# Substitutions in a minibinder for virginiamycin B lyase

Target, virginiamycin B lyase from Peribacillus (possibly one domain of it): MGIKIDEYELLDIDSGPYGITDGKDGALWFTQHKANQIGRMTVNGEATHFVVPTPNAGVLSIISTTQADVWFTENRANKIGKLTVTGEIIEYTLPSPNSAPFGITEGHDEDIWFTEMNGNRIGLNFTIR

Starting binder, 63 residues: SIEYDVGFDDERRVAFVTVRDDDGYVSYHQRRPDADGVARFYVAVQTKKKASLVIITAELPKS

Here is the predicted structure of the unmutated complex.
Amino acid sequence: MGIKIDEYELLDIDSGPYGITDGKDGALWFTQHKANQIGRMTVNGEATHFVVPTPNAGVLSIISTTQADVWFTENRANKIGKLTVTGEIIEYTLPSPNSAPFGITEGHDEDIWFTEMNGNRIGLNFTIR
Amino acid sequence: SIEYDVGFDDERRVAFVTVRDDDGYVSYHQRRPDADGVARFYVAVQTKKKASLVIITAELPKS
């Protein structure tokens, strides 16, 4: 078994990278929960950052969908975020308050599914289907 | 320092990695290899001294 490890250091050591996924555009997409940003890193190490409109949103999990949109959870803000292929962030407020969305995935019909932590616990809960 | 333990479950055809940092945090990741026998893991690392994106590529023996 061959193993290769490539590390790409971020300039902001306190940005809080958490969620990461491979995008359909060939780049890596990641959340930076301390910086309240969504990051995009090319294979050449070029980084772009997108500020989440809701401050202190608590961005955690992130996916790239079949349609190449990027979706992420806003755990503290009680929202689901969508970053479109044009670079626009659209936020969806969850109907139940304080749902604390955490894990996120694309379902069979291209529906977006997410888990709700309920309360103030920070736990790792990945649901990959 | 960060320790990476990479393995493969041959019966399930699933690759996995355990990531341990100096602060005692541990994460576990699983992926099935693609048609070429390659499994890639994308890990965000945040310690007191650095923040990084890490790509771990495992090339498995041909089945």

The binder's fifth strand pairs, backbone to backbone, with the target stretch from Gly2 to Leu10. Binder side chains also meet a largely nonpolar patch that includes target Leu10, Pro17, Ile20, Leu28, Phe30 and Met41, near the acidic Glu7 and Asp22.

All structures and binding effects here are computed rather than measured. Each candidate alters the best design so far and is compared with it; every substitution is in the binder.

## Leu53 to Gln

Problem: Predict the effect of Leu53 to Gln on complex formation.

Solution: Complex formation is predicted to be strongly disfavoured. Leu53, on the fifth strand, nestles against target Leu10, Ile20, Phe30 and Met41. With Gln, no reliable binding arrangement emerges, probably because a polar amide suits these greasy neighbours poorly.

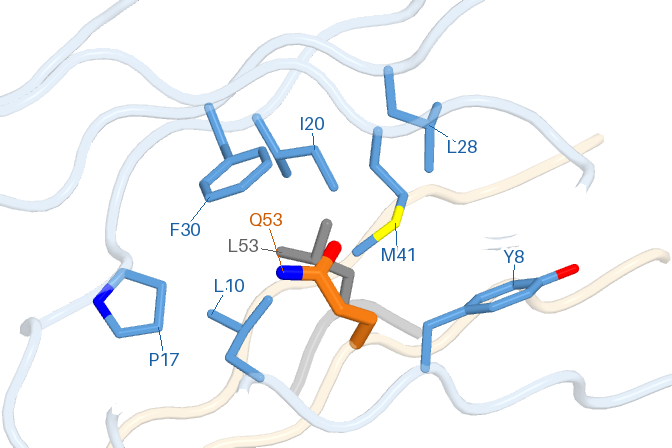
Leu53 to Gln overlaid on the earlier pose near target Leu10, Ile20, Phe30 and Met41, with the old side chain gray, the new orange and target residues blue. Throughout, dashed lines are the polar contacts of just the one model drawn; some don't hold up in repeat predictions, and the text doesn't count them.

## Arg31 to Leu, Leu53 to Asn, Leu60 to Met

Problem: Say whether these substitutions raise binding.

Solution: They don't; they lower predicted binding. Asn53 keeps the backbone hydrogen bond to target Tyr8 but loses target Leu10 and Met41. Position 31 makes no lasting contact either way, and Met60, like Leu, touches target Met1. Lost packing at 53 is the likeliest cause, though it is not isolated.

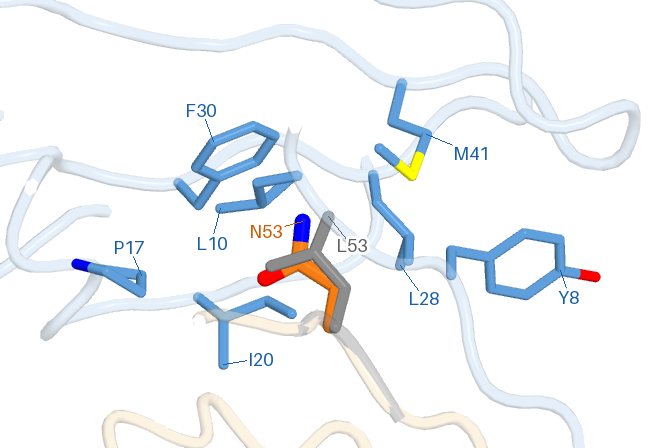
Leu53 to Asn near target Leu10, Ile20, Phe30 and Met41.

## Glu59 to Asn

Problem: Evaluate the effect of Glu59 to Asn on affinity.

Solution: There is no discernible effect on predicted affinity. This fifth-strand residue hydrogen-bonds to target Gly2 through its backbone, which Asn does equally well. Glu stays.

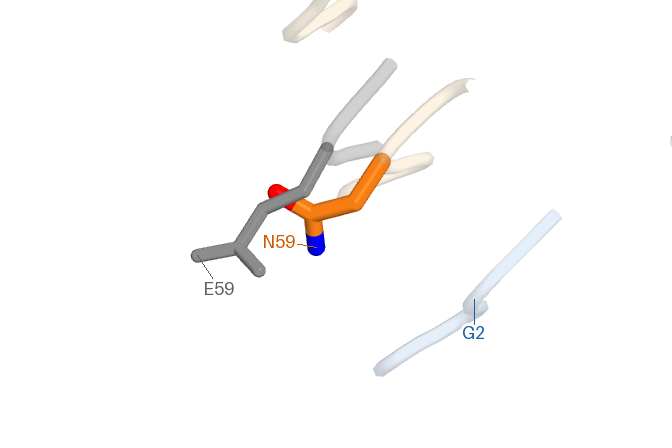
Glu59 to Asn beside target Gly2.

## Arg31 to Gln, Tyr42 to Phe, Ala51 to Leu

Problem: Would this variant be preferred over the best design so far?

Solution: No, the reference is predicted to bind far better. The candidate has no dependable pose. Ala51 sits against target Leu10, Ile13 and Pro17, where Leu may be too bulky. Fourth-strand Tyr42, lying on target Ile20, Asp22 and Leu28, also loses its hydroxyl, so the blame cannot be assigned.

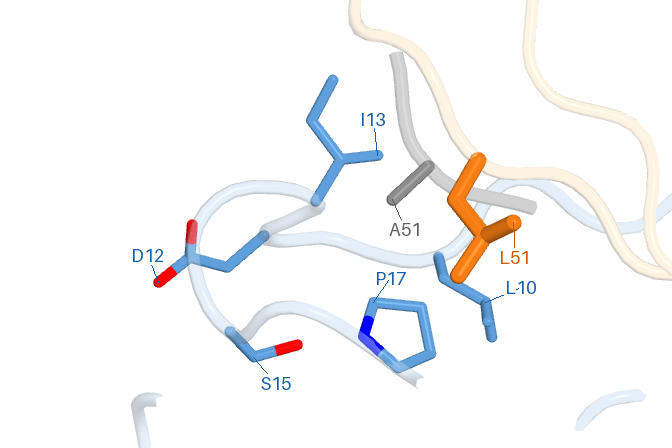
Ala51 to Leu near target Leu10, Ile13 and Pro17.

## Lys50 to Pro

Problem: Hypothetically, would Lys50 to Pro make binding worse or better?

Solution: Much worse, by prediction. Lys50 forms a salt bridge with target Glu7, while the Pro variant cannot be placed with confidence. Pro removes the charge and constrains the backbone just before the strands pair; either could matter.

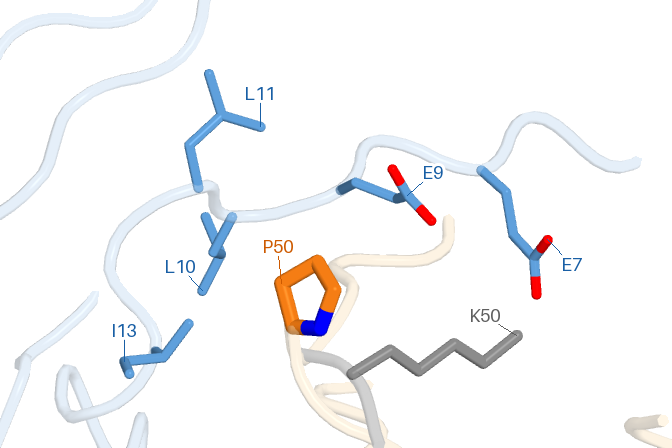
Lys50 to Pro near target Glu7, Glu9 and Leu10.

## Tyr4 to Leu, Leu53 to Phe, Ile56 to Ser

Problem: Predict the effect of these substitutions on complex formation.

Solution: Complex formation is predicted to be strongly disfavoured, and the pose becomes uncertain. First-strand Tyr4 and fifth-strand Ile56 both cover target Ile5, and smaller residues may expose it. Phe53 is nonpolar but may not fit the space Leu fills. These effects cannot be separated.

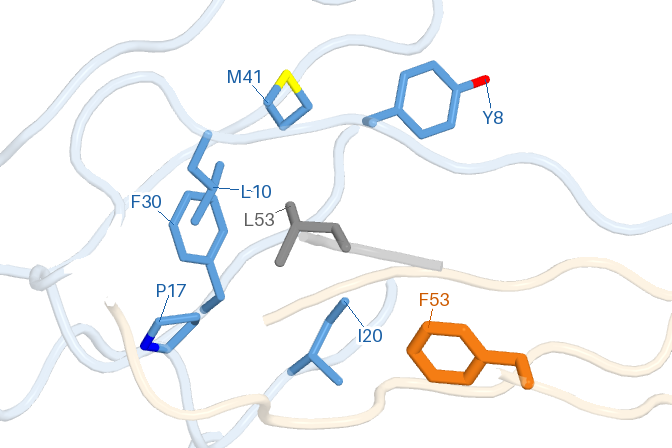
Leu53 to Phe overlaid on the earlier pose near target Leu10, Ile20, Phe30 and Met41.

## Val54 to Leu

Problem: Say whether Val54 to Leu raises binding.

Solution: It doesn't; predicted binding is flat. Both side chains rest against target Glu7, and the extra carbon finds no new partner. Val stays.

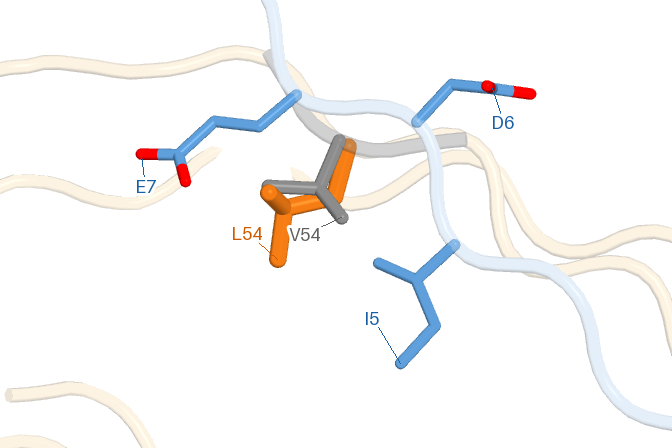
Val54 to Leu near target Ile5, Asp6 and Glu7.

## Glu59 to Gln

Problem: Evaluate the effect of Glu59 to Gln on affinity.

Solution: Predicted affinity is essentially unchanged. Gln keeps the backbone bond to target Gly2 and adds some packing there. As with Asn, removing the charge seems immaterial. Glu stays.

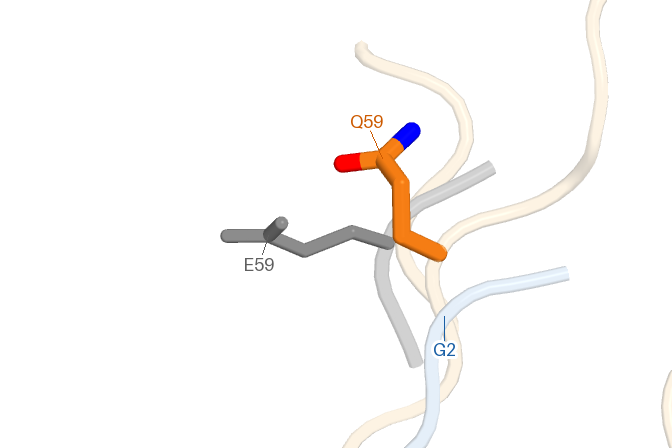
Glu59 to Gln beside target Gly2.

## Leu53 to Arg

Problem: Would the Leu53 to Arg variant be preferred for engaging the target?

Solution: No, the reference is expected to bind far better. No trustworthy complex appears, presumably because a long, charged side chain is costly to bury in the patch Leu occupies.

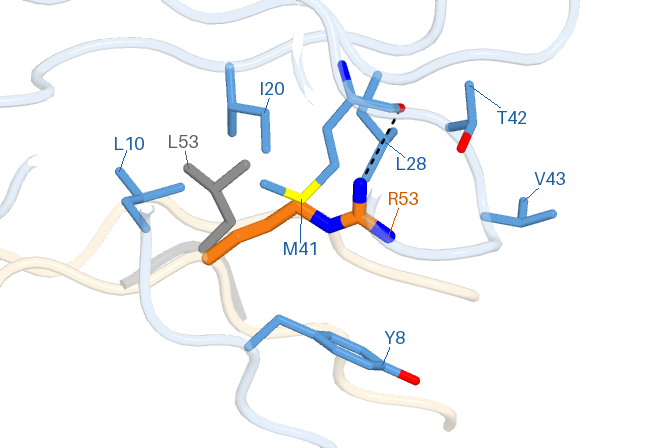
Leu53 to Arg near target Leu10, Ile20, Leu28 and Met41.

## Val43 to Pro, Ala51 to Leu, Ile55 to Pro

Problem: Hypothetically, would these substitutions make binding worse or better?

Solution: Much worse, in the model, with no settled pose. Ile55 pairs its backbone with target Asp6, and Pro lacks the amide hydrogen that strand pairing uses. Val43 only grazes target Ile20, but Pro could distort the fourth strand. Leu51 may again crowd the target. Any of them could be responsible.

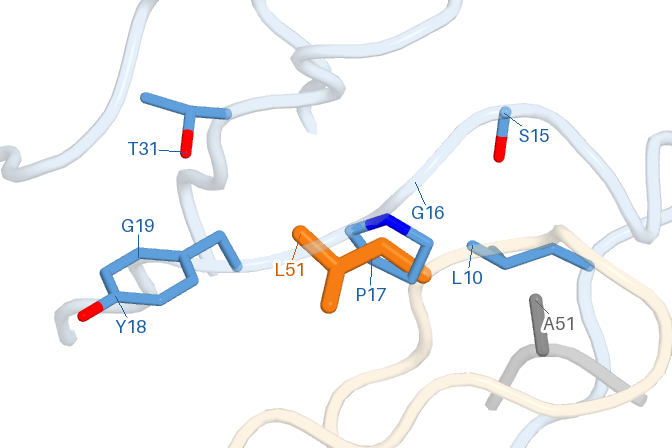
Ala51 to Leu overlaid on the earlier pose near target Leu10, Gly16 and Pro17.

## Ala51 to Val

Problem: Predict the effect of Ala51 to Val on complex formation.

Solution: Complex formation is predicted to be strongly disfavoured. Ala51 bonds to the backbone of target Leu10 and tucks its methyl against target Ile13 and Pro17. Val alone leaves the pose unresolved, suggesting little spare room, which fits both Leu51 candidates too.

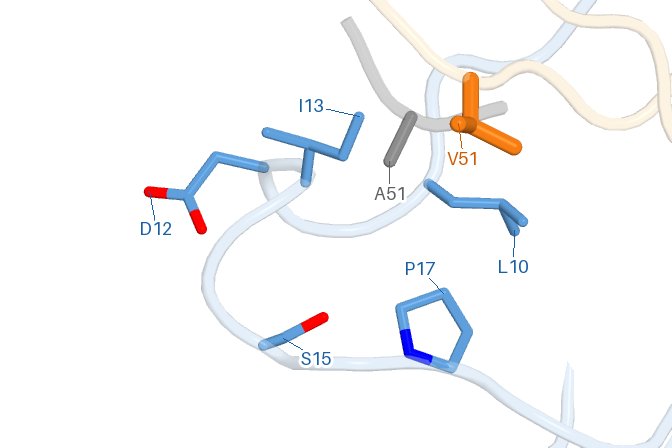
Ala51 to Val near target Leu10, Ile13 and Pro17.

## Ile55 to Val

Problem: Say whether Ile55 to Val raises binding.

Solution: It does, by prediction. Val keeps the backbone bond to target Asp6 and the packing on target Leu28, but no longer touches target Tyr8. A shorter, strand-friendly side chain may seat more easily, although the contacts alone do not explain the gain. Val55 is carried forward.

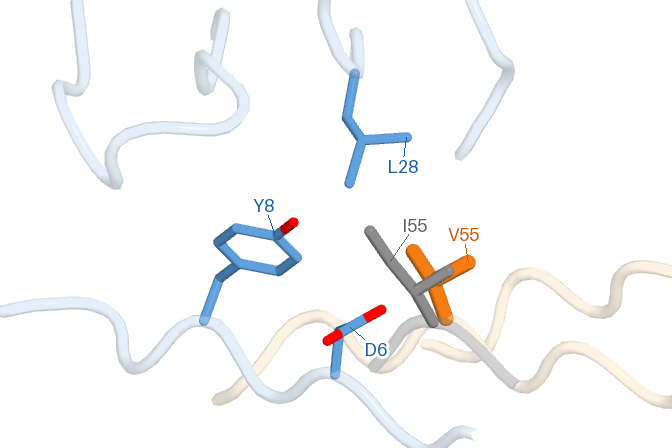
Ile55 to Val near target Asp6, Tyr8 and Leu28.

## Ser52 to Lys

Problem: Evaluate the effect of Ser52 to Lys on affinity.

Solution: No clear change in affinity is predicted. Ser52 hydrogen-bonds to target Glu7, whereas Lys forms salt bridges with target Glu7 and Glu9. Binder Tyr4 gains a hydrogen bond to that Glu7, but binder Lys50 loses its bridge, so the changes may cancel. Ser stays.

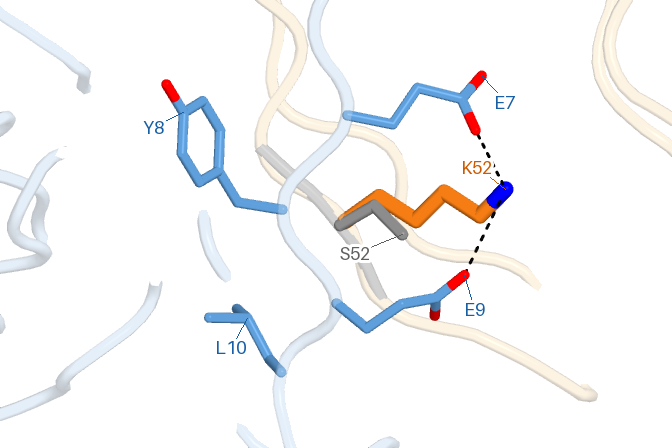
Ser52 to Lys near target Glu7 and Glu9.

## Tyr42 to Pro, Val45 to Ile, Ser52 to Lys

Problem: Would this variant be preferred over the best design so far?

Solution: Yes, it is predicted to bind better. Pro42 keeps contact with target Ile20 but gives up Tyr's packing on target Leu28 and its packing and hydrogen bond with target Asp22. Binder Arg40 now forms a salt bridge with that Asp22. Ile45, like Val, merely brushes target Pro17. Lys52 again displaces binder Lys50 at target Glu7, where binder Tyr4 gains a hydrogen bond.

Lys52 alone made no difference, so the gain probably involves the fourth-strand substitutions, though neither is isolated. All three are carried forward.

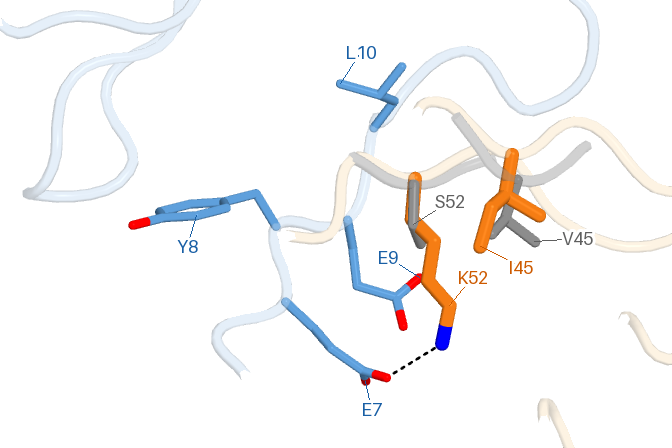
Ser52 to Lys and Val45 to Ile, shown with target Glu7, Tyr8, Glu9 and Leu10.

## Lys52 to Met

Problem: Hypothetically, would Lys52 to Met make binding worse or better?

Solution: Better, according to the model. Met gives up the salt bridge with target Glu7 and lies against both target Glu7 and Glu9. Exposed salt bridges often contribute little, and covering the carbon stems of these glutamates may be worth more. Met52 is carried forward.

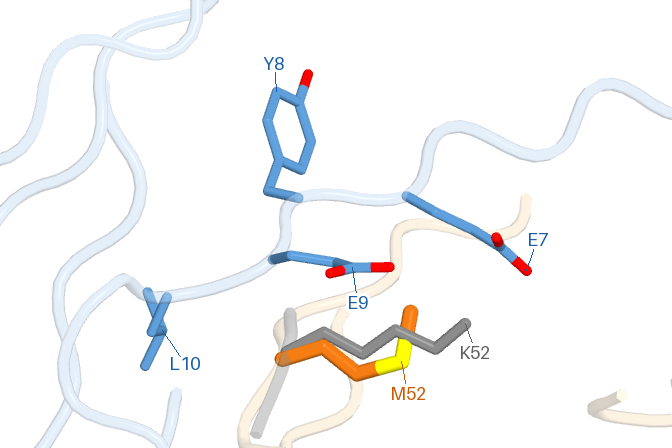
Lys52 to Met near target Glu7 and Glu9.

## Arg40 to Trp, Val43 to Ser, Glu59 to Pro

Problem: Predict the effect of these substitutions on complex formation.

Solution: Complex formation is predicted to be strongly disfavoured. Trp40 loses the salt bridge with target Asp22 and finds no stable replacement. Pro59 touches target Gly2 but loses the backbone bond that Asn and Gln preserved. Ser43, like Val, hardly reaches target Ile20. Other contacts shift too, including a new bridge from binder Lys50 to target Glu9. The lost bonds are plausible causes, but neither is tested alone.

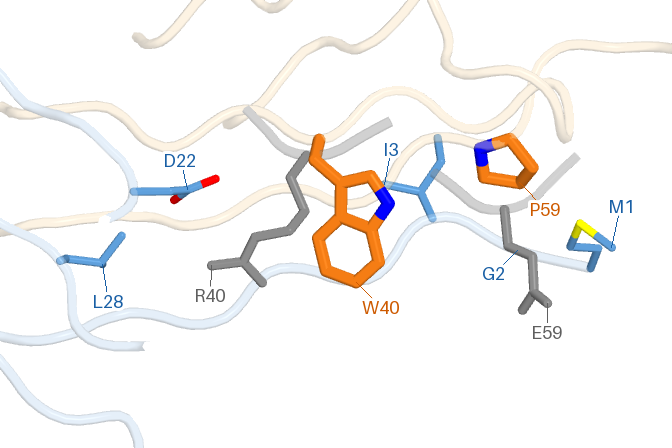
Glu59 to Pro and Arg40 to Trp, shown with target Gly2 and Asp22.

## The resulting design

The best design overall carries Tyr42 to Pro, Val45 to Ile, Ser52 to Met and Ile55 to Val. It is predicted to bind far better than the start, with a confidently modelled interface.

Final binder: SIEYDVGFDDERRVAFVTVRDDDGYVSYHQRRPDADGVARFPVAIQTKKKAMLVVITAELPKS

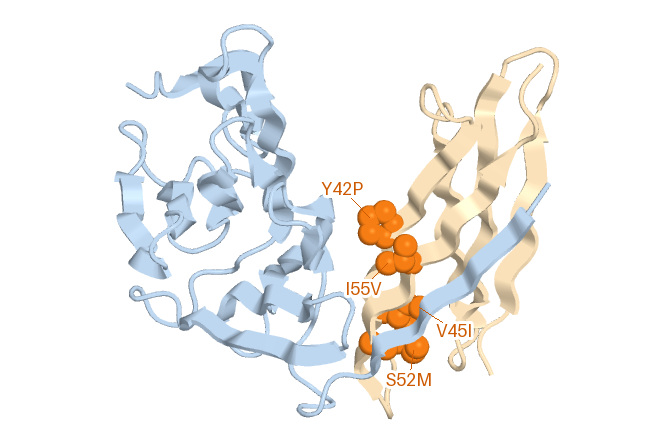
The final complex, with the target pale blue, the binder pale orange and side chains that differ from the start as orange spheres.

## What this target wants

The predictions favour unbroken strand pairing, from binder positions 51, 53, 55, 57 and 59 to target Leu10, Tyr8, Asp6, Lys4 and Gly2. Along this strand they favour a tiny Ala at 51, Leu in the nonpolar patch at 53, Val over Ile at 55, and Met across the target's glutamates at 52. Position 54 tolerates Val or Leu, and 59 tolerates Glu, Asn or Gln.

Around this core, the best model places binder Tyr4 and Ile56 on target Ile5, Pro42 and Ala44 on target Ile20, Gln46 against the backbone of target Ile13 and Gly16, and Arg40 opposite target Asp22. None of these is tested singly.

The predictions argue against bulk at 51, polar or charged residues at 53, and Pro at 50 and probably elsewhere along the pairing strand. Added salt bridges to target Glu7 and Glu9 bring no predicted gain by themselves.